# Nanobody design against a bacterial aminopeptidase P family protein

The target was a bacterial aminopeptidase P family protein, possibly a single domain of it. Its site consisted mostly of loops, with a few strand and helix residues, and mixed aromatic, proline and acidic side chains.

Target sequence: MTKSKLAHAELITTQLLEAVENSKLIVAGKSEARLAAEVTELAFDKFGITDHWHKKIVRTGLNTLATYPENPPDRVIQPDDILFIDFGPTVDGYEADLGRTYVLGNDPVKKKLKNDVESAWYEIQAWLRLQQSAPASKVFQFAVDKAREYGWEFGGMIAGHIVGKYPHEQPIDPTSLELDIHPQNDNDIFLRDANGEERHWILELQFVDRQRQIGGYFEQLL

Starting nanobody: QVQLVESGGGLVQAGGSLRLSCAVSGRISRRFVVGWFRQAPGKEREFVAGIYSSGSTSYVADSAKGRFTISRDNAKNSVYLQMDSLKPEDTALYYCAATNYAYYGYYRRESDYDYWGQGTQVTVSS

Predicted starting complex, target first:
Amino acid sequence: MTKSKLAHAELITTQLLEAVENSKLIVAGKSEARLAAEVTELAFDKFGITDHWHKKIVRTGLNTLATYPENPPDRVIQPDDILFIDFGPTVDGYEADLGRTYVLGNDPVKKKLKNDVESAWYEIQAWLRLQQSAPASKVFQFAVDKAREYGWEFGGMIAGHIVGKYPHEQPIDPTSLELDIHPQNDNDIFLRDANGEERHWILELQFVDRQRQIGGYFEQLL
Amino acid sequence: QVQLVESGGGLVQAGGSLRLSCAVSGRISRRFVVGWFRQAPGKEREFVAGIYSSGSTSYVADSAKGRFTISRDNAKNSVYLQMDSLKPEDTALYYCAATNYAYYGYYRRESDYDYWGQGTQVTVSS
Repeated sequence: MTKSKLAHAELITTQLLEAVENSKLIVAGKSEARLAAEVTELAFDKFGITDHWHKKIVRTGLNTLATYPENPPDRVIQPDDILFIDFGPTVDGYEADLGRTYVLGNDPVKKKLKNDVESAWYEIQAWLRLQQSAPASKVFQFAVDKAREYGWEFGGMIAGHIVGKYPHEQPIDPTSLELDIHPQNDNDIFLRDANGEERHWILELQFVDRQRQIGGYFEQLL
Repeated sequence: QVQLVESGGGLVQAGGSLRLSCAVSGRISRRFVVGWFRQAPGKEREFVAGIYSSGSTSYVADSAKGRFTISRDNAKNSVYLQMDSLKPEDTALYYCAATNYAYYGYYRRESDYDYWGQGTQVTVSS
């Protein structure tokens, strides 16, 4: 039941980002903040989405290097930029968390980065489906190794985290790593929660090229 | 979204105490943070203290450490800044602010916060 509700929230959010593309909202000359506001407006107008459980992220060009906790200055989208969107709407009381990369120009390196981060995501999912146990640290290391295999660097502090019902009923110790796919979390991601219920994970990948100062991002429900 | 209403400001003599309250309403996440900032005349807004929704993890800026305590009452949906041993240099407009999802250590900058109250004045006379 929880998994089906999360999958529905993800479906709605996927449709939102499709509507963003179909409405031609991702264009040069627009600021990151303006695009985030337009995506928010479209979410309300077309999908009835009124709440977002995490900050609304649009990052273009140089700002694609930033991790979630960073707050780089607002940037105007350029004609040749790589850009990503990371939105977390709450749908019917459940957390969606969807990240997608876009390439405005024709740069083959940026197009490769966009495609590689998505391909790696599905390869990690496929690998996880073969495991009976998977320490979060090993999943993180697998993501790091995948970035290198494709010729990129892994740019994220984590490779994922739990999602569930919103608002959360259980505040956590913020120093705990048990709910993050973090290099220092050796707990099995298949471990059930304190109530014996299945945990549901987002896998999130950020691949970066620091010399070219670009990044690609892909995030969705495992 | 999240709404924040400060109260408890006022005039107090140096060496005195004051307790600021921040009433929090709206929907919160598992990594929700409430922070206190202050802005003295002619100065930039500075972080004073922050507390996670769990209530067990908090931080007080060095300028206020040992004198100010941040706490949370979940039953009243409120966050408090207890200010003791007040000094004239603590005179400022105090703001309650919130961010809906913050990793540990990423709540001490003004840019980390999405929601802001209107502020409550604290004046410390010598």

Numbering runs sequentially along each chain and follows no antibody scheme. All structures and binding outcomes here were computational estimates, and none was measured.

At the start, the binder's CDR1 arginines R27, R30 and R31 formed salt bridges with target D51, E95 and D180, respectively. CDR2 rested against target P174, while CDR3 spread over target residues including W53, H54, Y68 and P69.

## Round 1: Y101->W/Y103->H/S111->D

With Y101->W/Y103->H/S111->D, predicted affinity fell sharply relative to the start, which remained the working design. Binder Y101 had lain against target W53 and H54, binder Y103 against target Y68 and I158, and the binder S111 backbone had hydrogen-bonded to target N71. No reliable pose emerged to show which change mattered.

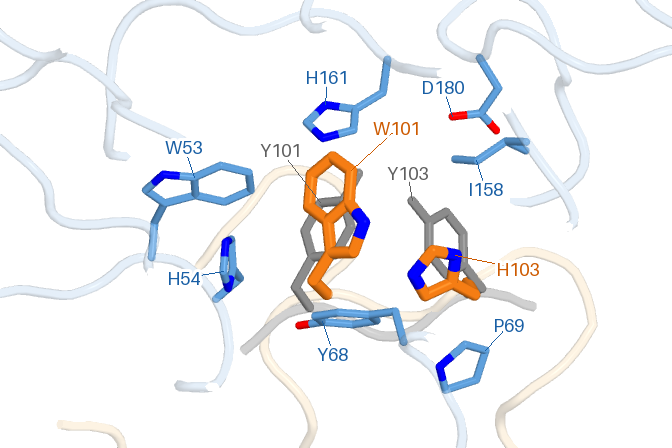
Y101->W/Y103->H near target W53, H54, Y68 and I158, with old side chains gray, new ones orange and target residues blue. Dashes in these pictures mark polar contacts in a single prediction; the text follows the consensus of the predictions, so the two can differ.

## Round 2: R30->Y/T57->G

As for R30->Y/T57->G, the nanobody ended up binding better in the model and became the working design. Binder position 30 lost its salt bridge to target E95 and its hydrogen bond to the I162 backbone, but the tyrosine kept contact with target H168 and I172 and reached L179. A ring may suit this largely nonpolar patch. Binder G57 gave up the threonine's contact with target P174, which binder R31 now engaged. Neither substitution was tested alone.

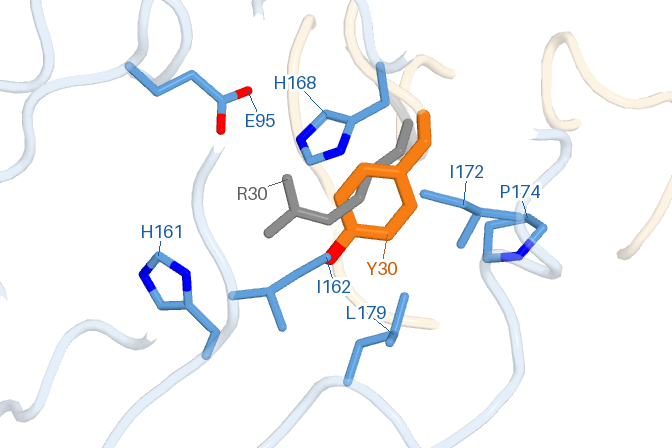
R30->Y among target E95, I162, H168, I172 and L179.

## Round 3: R31->Y/S56->T/S111->F

The R31->Y/S56->T/S111->F variant looked like a far worse predicted binder than the working design and was dropped. Binder R31 had paired with target D180 and hydrogen-bonded to the P174 and S176 backbones. Binder S56 had been peripheral, and S111 had sat against target N71. The variant could not be placed reliably, but losing the salt bridge was one plausible cost.

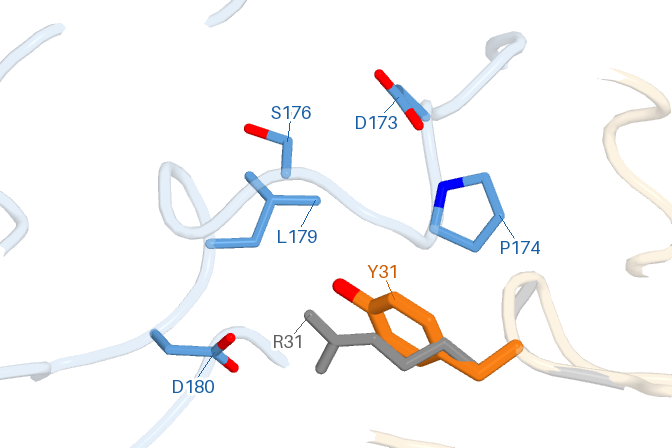
R31->Y laid onto the earlier pose, near target P174, S176 and D180.

## Round 4: Y30->T/R109->E

Our model suggested that Y30->T/R109->E greatly hindered recognition, so neither was kept. Binder T30 hydrogen-bonded to target H168 but no longer covered I172 or L179. Binder E109 lost the arginine's faint contact with target P69 and N71. Elsewhere, binder Y103 gained target P69, while binder R31 stopped resting against target P174. The new contacts may not have repaid the lost nonpolar ones.

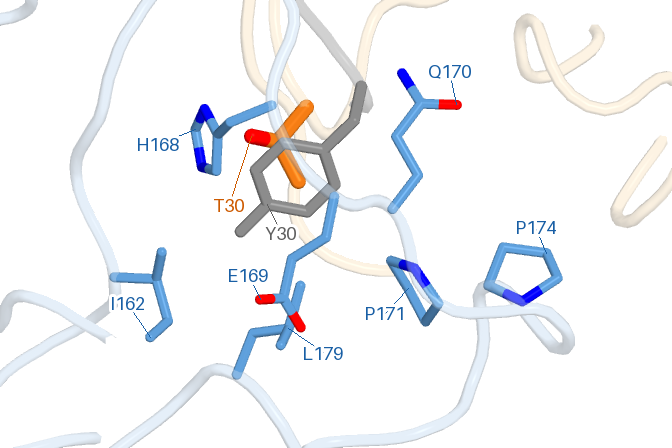
Y30->T near target I162, H168 and L179.

## Round 5: Y52->R/R109->K/D112->T

Introducing Y52->R/R109->K/D112->T gave much looser predicted binding, and the working design stood. Binder Y52 had covered target P174 and T175, binder D112 had hydrogen-bonded to target N71, and binder R109 had made only glancing contact. The new pose was uncertain, though arginine may replace an aromatic ring poorly against proline.

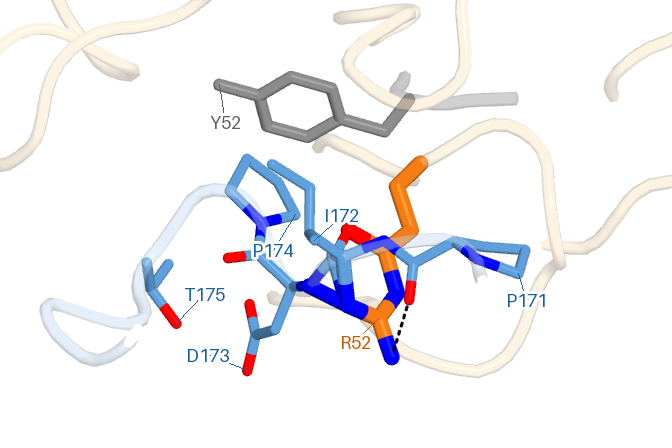
Y52->R beside target P174 and T175.

## Round 6: Y30->F/Y101->F/Y106->F

Computationally, the binder carrying Y30->F/Y101->F/Y106->F bound very unfavorably compared with the working design and was discarded. All three tyrosines had lain against the target, binder Y106 at target P69 and M157. Phenylalanine removes only the hydroxyl, and none of these hydroxyls had shown a hydrogen bond to the target. The old contacts did not explain the loss, and no trustworthy new pose emerged.

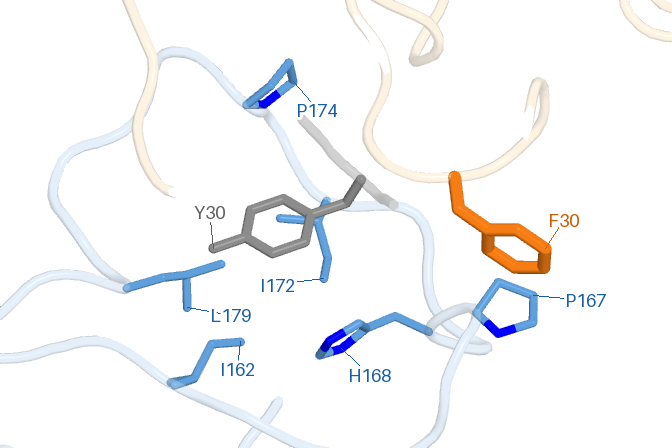
Y30->F laid onto the earlier pose, near target H168, I172 and L179.

## Round 7: Y30->D/N100->V/D112->E

With Y30->D/N100->V/D112->E, expected affinity dropped steeply, and the variant was set aside. Its placement was unresolved. Binder D30 would put a charge where a ring had met target I172 and L179. Binder V100 could not reproduce the asparagine's hydrogen bonds to target Y166 and the W53 backbone, and binder E112 lengthened a side chain that had bonded to target N71.

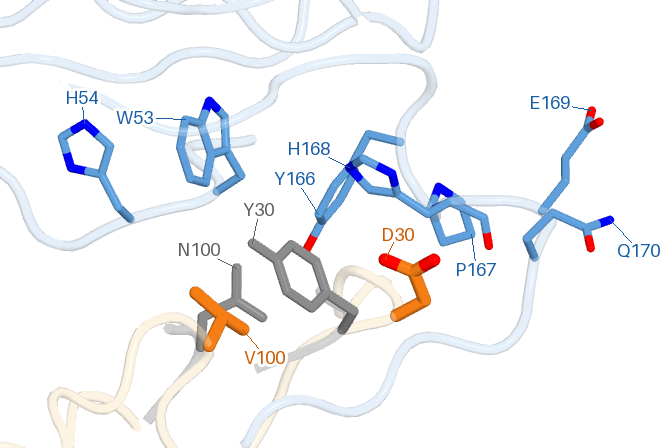
Y30->D/N100->V laid onto the earlier pose, near target W53, Y166 and H168.

## Round 8: R27->G/R31->M/N100->W

As for R27->G/R31->M/N100->W, modelled binding ended up far worse, and nothing carried forward. Binder R27 had leaned on target Y166, binder R31 had paired with target D180, and binder N100 had bridged target W53 and Y166. Lost charge or added bulk could have been responsible, but the pose was too uncertain to tell.

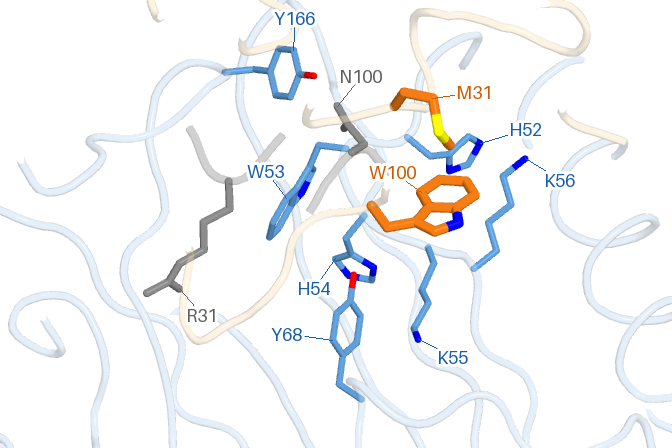
N100->W/R31->M, with target W53, H54, Y68 and Y166 drawn.

## Round 9: I28->L/S111->T

The I28->L/S111->T variant looked far weaker than the working design in the prediction and was not kept. Binder position 28 only grazed target Y166 and P167 with either side chain. Binder T111 lost the serine's backbone hydrogen bond and close contact with target N71, perhaps because branching shifted the loop. Binder Q1 also left target D51, while binder Y103 gained target P69.

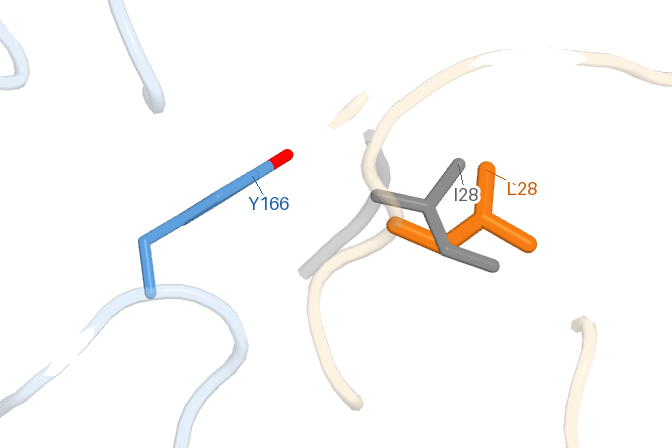
I28->L beside target Y166.

## Round 10: R27->S/S29->A/Y106->F

Our model suggested that R27->S/S29->A/Y106->F severely hindered recognition, leaving the working design unchanged. Binder R27 had contacted target Y166 closely and binder S29 faintly, while binder Y106 had met target P69 and M157. No dependable pose was found. Y106->F had also appeared in round 6, but was never isolated.

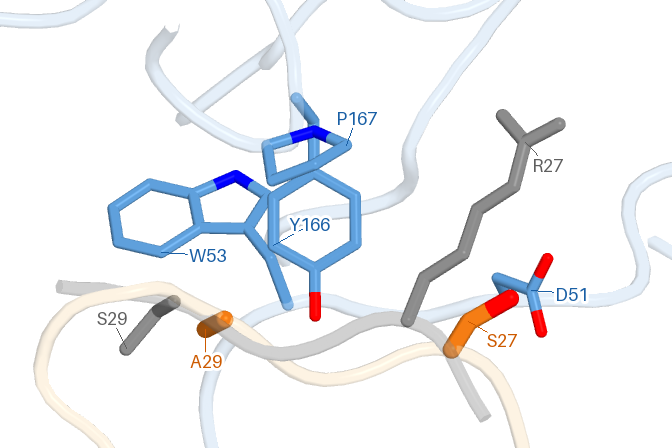
R27->S/S29->A laid onto the earlier pose, near target D51 and Y166.

## Round 11: G57->A/N100->K

Introducing G57->A/N100->K produced much looser computed binding, and both were dropped. Binder G57 had only brushed target T175, whereas binder N100 had hydrogen-bonded to target W53 and Y166. A long, charged lysine may fit badly among those rings, although no clear pose supported that inference.

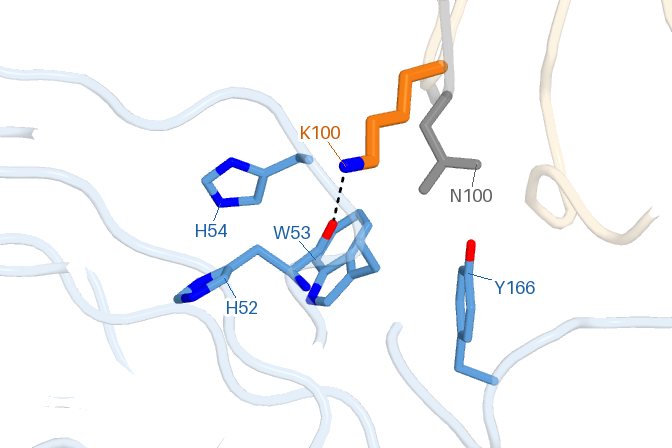
N100->K near target W53, H54 and Y166.

## Round 12: S54->E/N100->L/Y104->N

Computationally, the binder carrying S54->E/N100->L/Y104->N bound far more favorably than the working design and replaced it. Binder L100 gave up the asparagine's hydrogen bonds and nestled against both target W53 and H54. Binder E54 only skimmed target P174, where serine had sat closely, and binder N104 retained contact with target T175.

CDR1 contacts also changed. Binder I28 gained target D51 and W53, binder Y30 exchanged target H168 for I162, and binder R27 lost its backbone hydrogen bond to target Y166. Better nonpolar coverage of target W53 may explain the gain, but no single substitution could be credited.

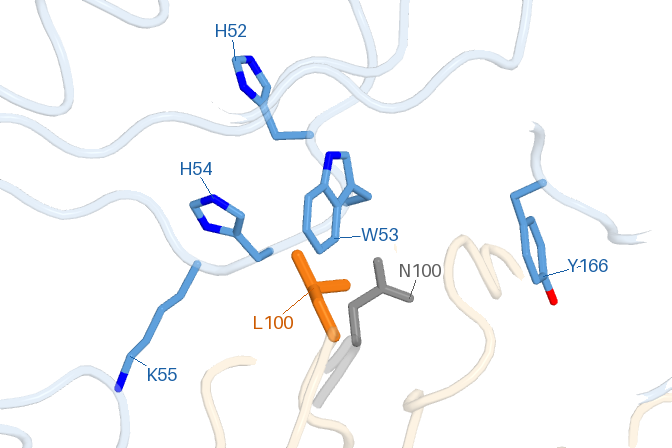
N100->L near target W53, H54 and Y166.

## Round 13: I28->L/Y101->K/R109->F

With I28->L/Y101->K/R109->F, predicted affinity decreased greatly, so the round 12 design stayed. The nanobody adopted a different pose. Binder L28 lost target D51 and W53, and binder K101 left target W53, H54 and Y68 to hover near P174 and T175. Binder F109 traded a hydrogen bond to the target P69 backbone for contact with target A66, E70, P72 and P73, apparently without compensating.

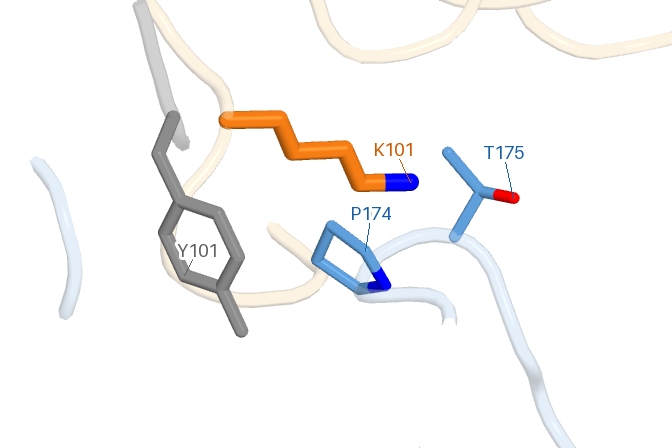
Y101->K near target P174 and T175, with the old binder laid onto the new pose.

## Round 14: Y30->N/L100->M/Y103->K

As for Y30->N/L100->M/Y103->K, the nanobody ended up binding far worse in the model and was discarded. Binder Y30 had covered target I162, I172, P174 and L179, binder L100 had met target W53 and H54, and binder Y103 had met target Y68 and I158. The new arrangement was unclear, but replacing two rings with polar side chains probably sacrificed nonpolar contact.

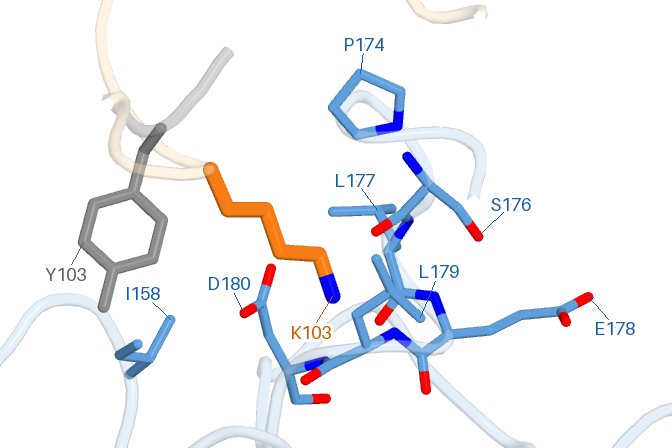
Y103->K laid onto the earlier pose, near target I158, L179 and D180.

## Round 15: I28->H/L100->F/D114->P

The I28->H/L100->F/D114->P variant looked like a much poorer predicted binder than the working design and was not retained. Binder I28 and L100 had both touched target W53, while binder D114 had scarcely reached target K55. Rings might crowd that tryptophan, and proline might distort CDR3, but there was no credible pose to check.

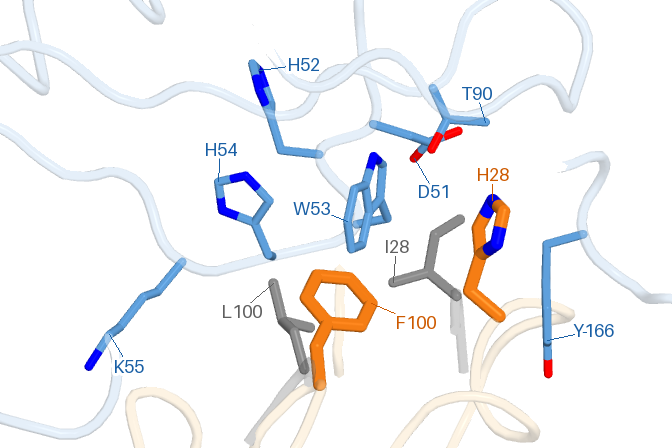
I28->H/L100->F laid onto the earlier pose, near target D51, W53 and H54.

## Round 16: L100->N/N104->Y/Y106->R

Our model suggested that L100->N/N104->Y/Y106->R strongly hindered recognition, and the working design was kept. The variant reversed two round 12 substitutions, at binder positions facing target W53, H54 and T175, and removed the ring resting on target P69. It had no settled pose, and the third change prevented a clean test of the reversions.

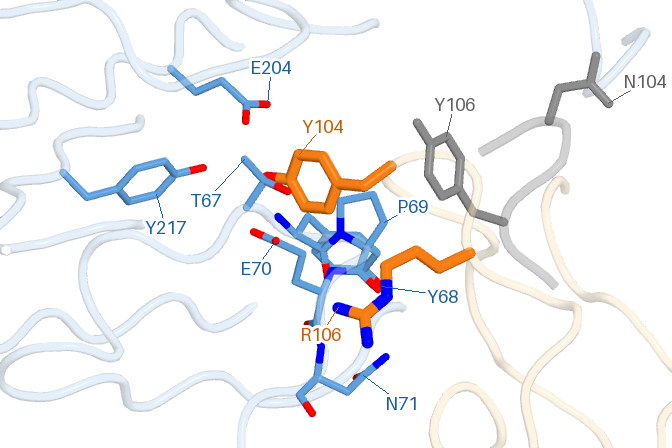
N104->Y/Y106->R laid onto the earlier pose, near target Y68, P69 and E70.

## The final design and the target's preferences

The round 12 design was the best overall. It carried R30->Y/S54->E/T57->G/N100->L/Y104->N and was predicted to bind far better than the start, with a confidently modelled interface.

Final sequence: QVQLVESGGGLVQAGGSLRLSCAVSGRISYRFVVGWFRQAPGKEREFVAGIYSEGSGSYVADSAKGRFTISRDNAKNSVYLQMDSLKPEDTALYYCAATLYAYNGYYRRESDYDYWGQGTQVTVSS

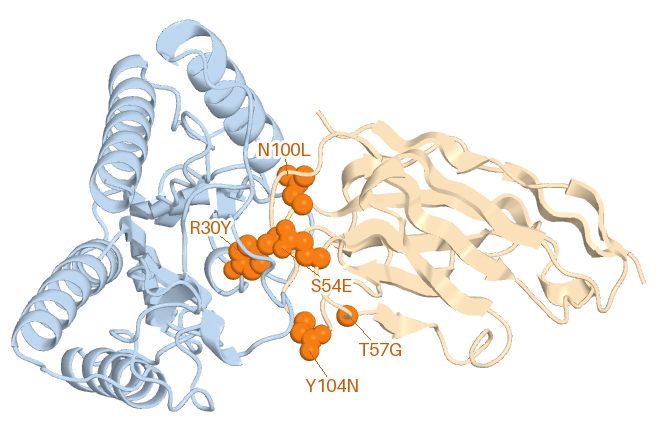
The final complex, with the target pale blue, the binder pale orange and side chains differing from the start as orange spheres.

The predictions favored nonpolar coverage of target W53 and H54, with aliphatic I28 and L100 and aromatic Y101 on the binder. They also favored binder tyrosines at 30 against target I162, I172 and L179, at 52 against target P174, at 103 against target Y68 and I158, and at 106 against target P69. Binder position 104 did not need a ring. The favored polar anchors were binder R31 paired with target D180, binder R109 bonded to the target P69 backbone, and a small binder S111 whose backbone reached target N71.

Substitutions always came in groups, so preferences at single positions remained inferences. The predictions disfavored variants that removed binder R31, put small polar residues at 30, placed lysine or rings at 100, replaced interface tyrosines with positive charges, or enlarged 111. Even conservative changes, such as several tyrosines to phenylalanine, fared poorly.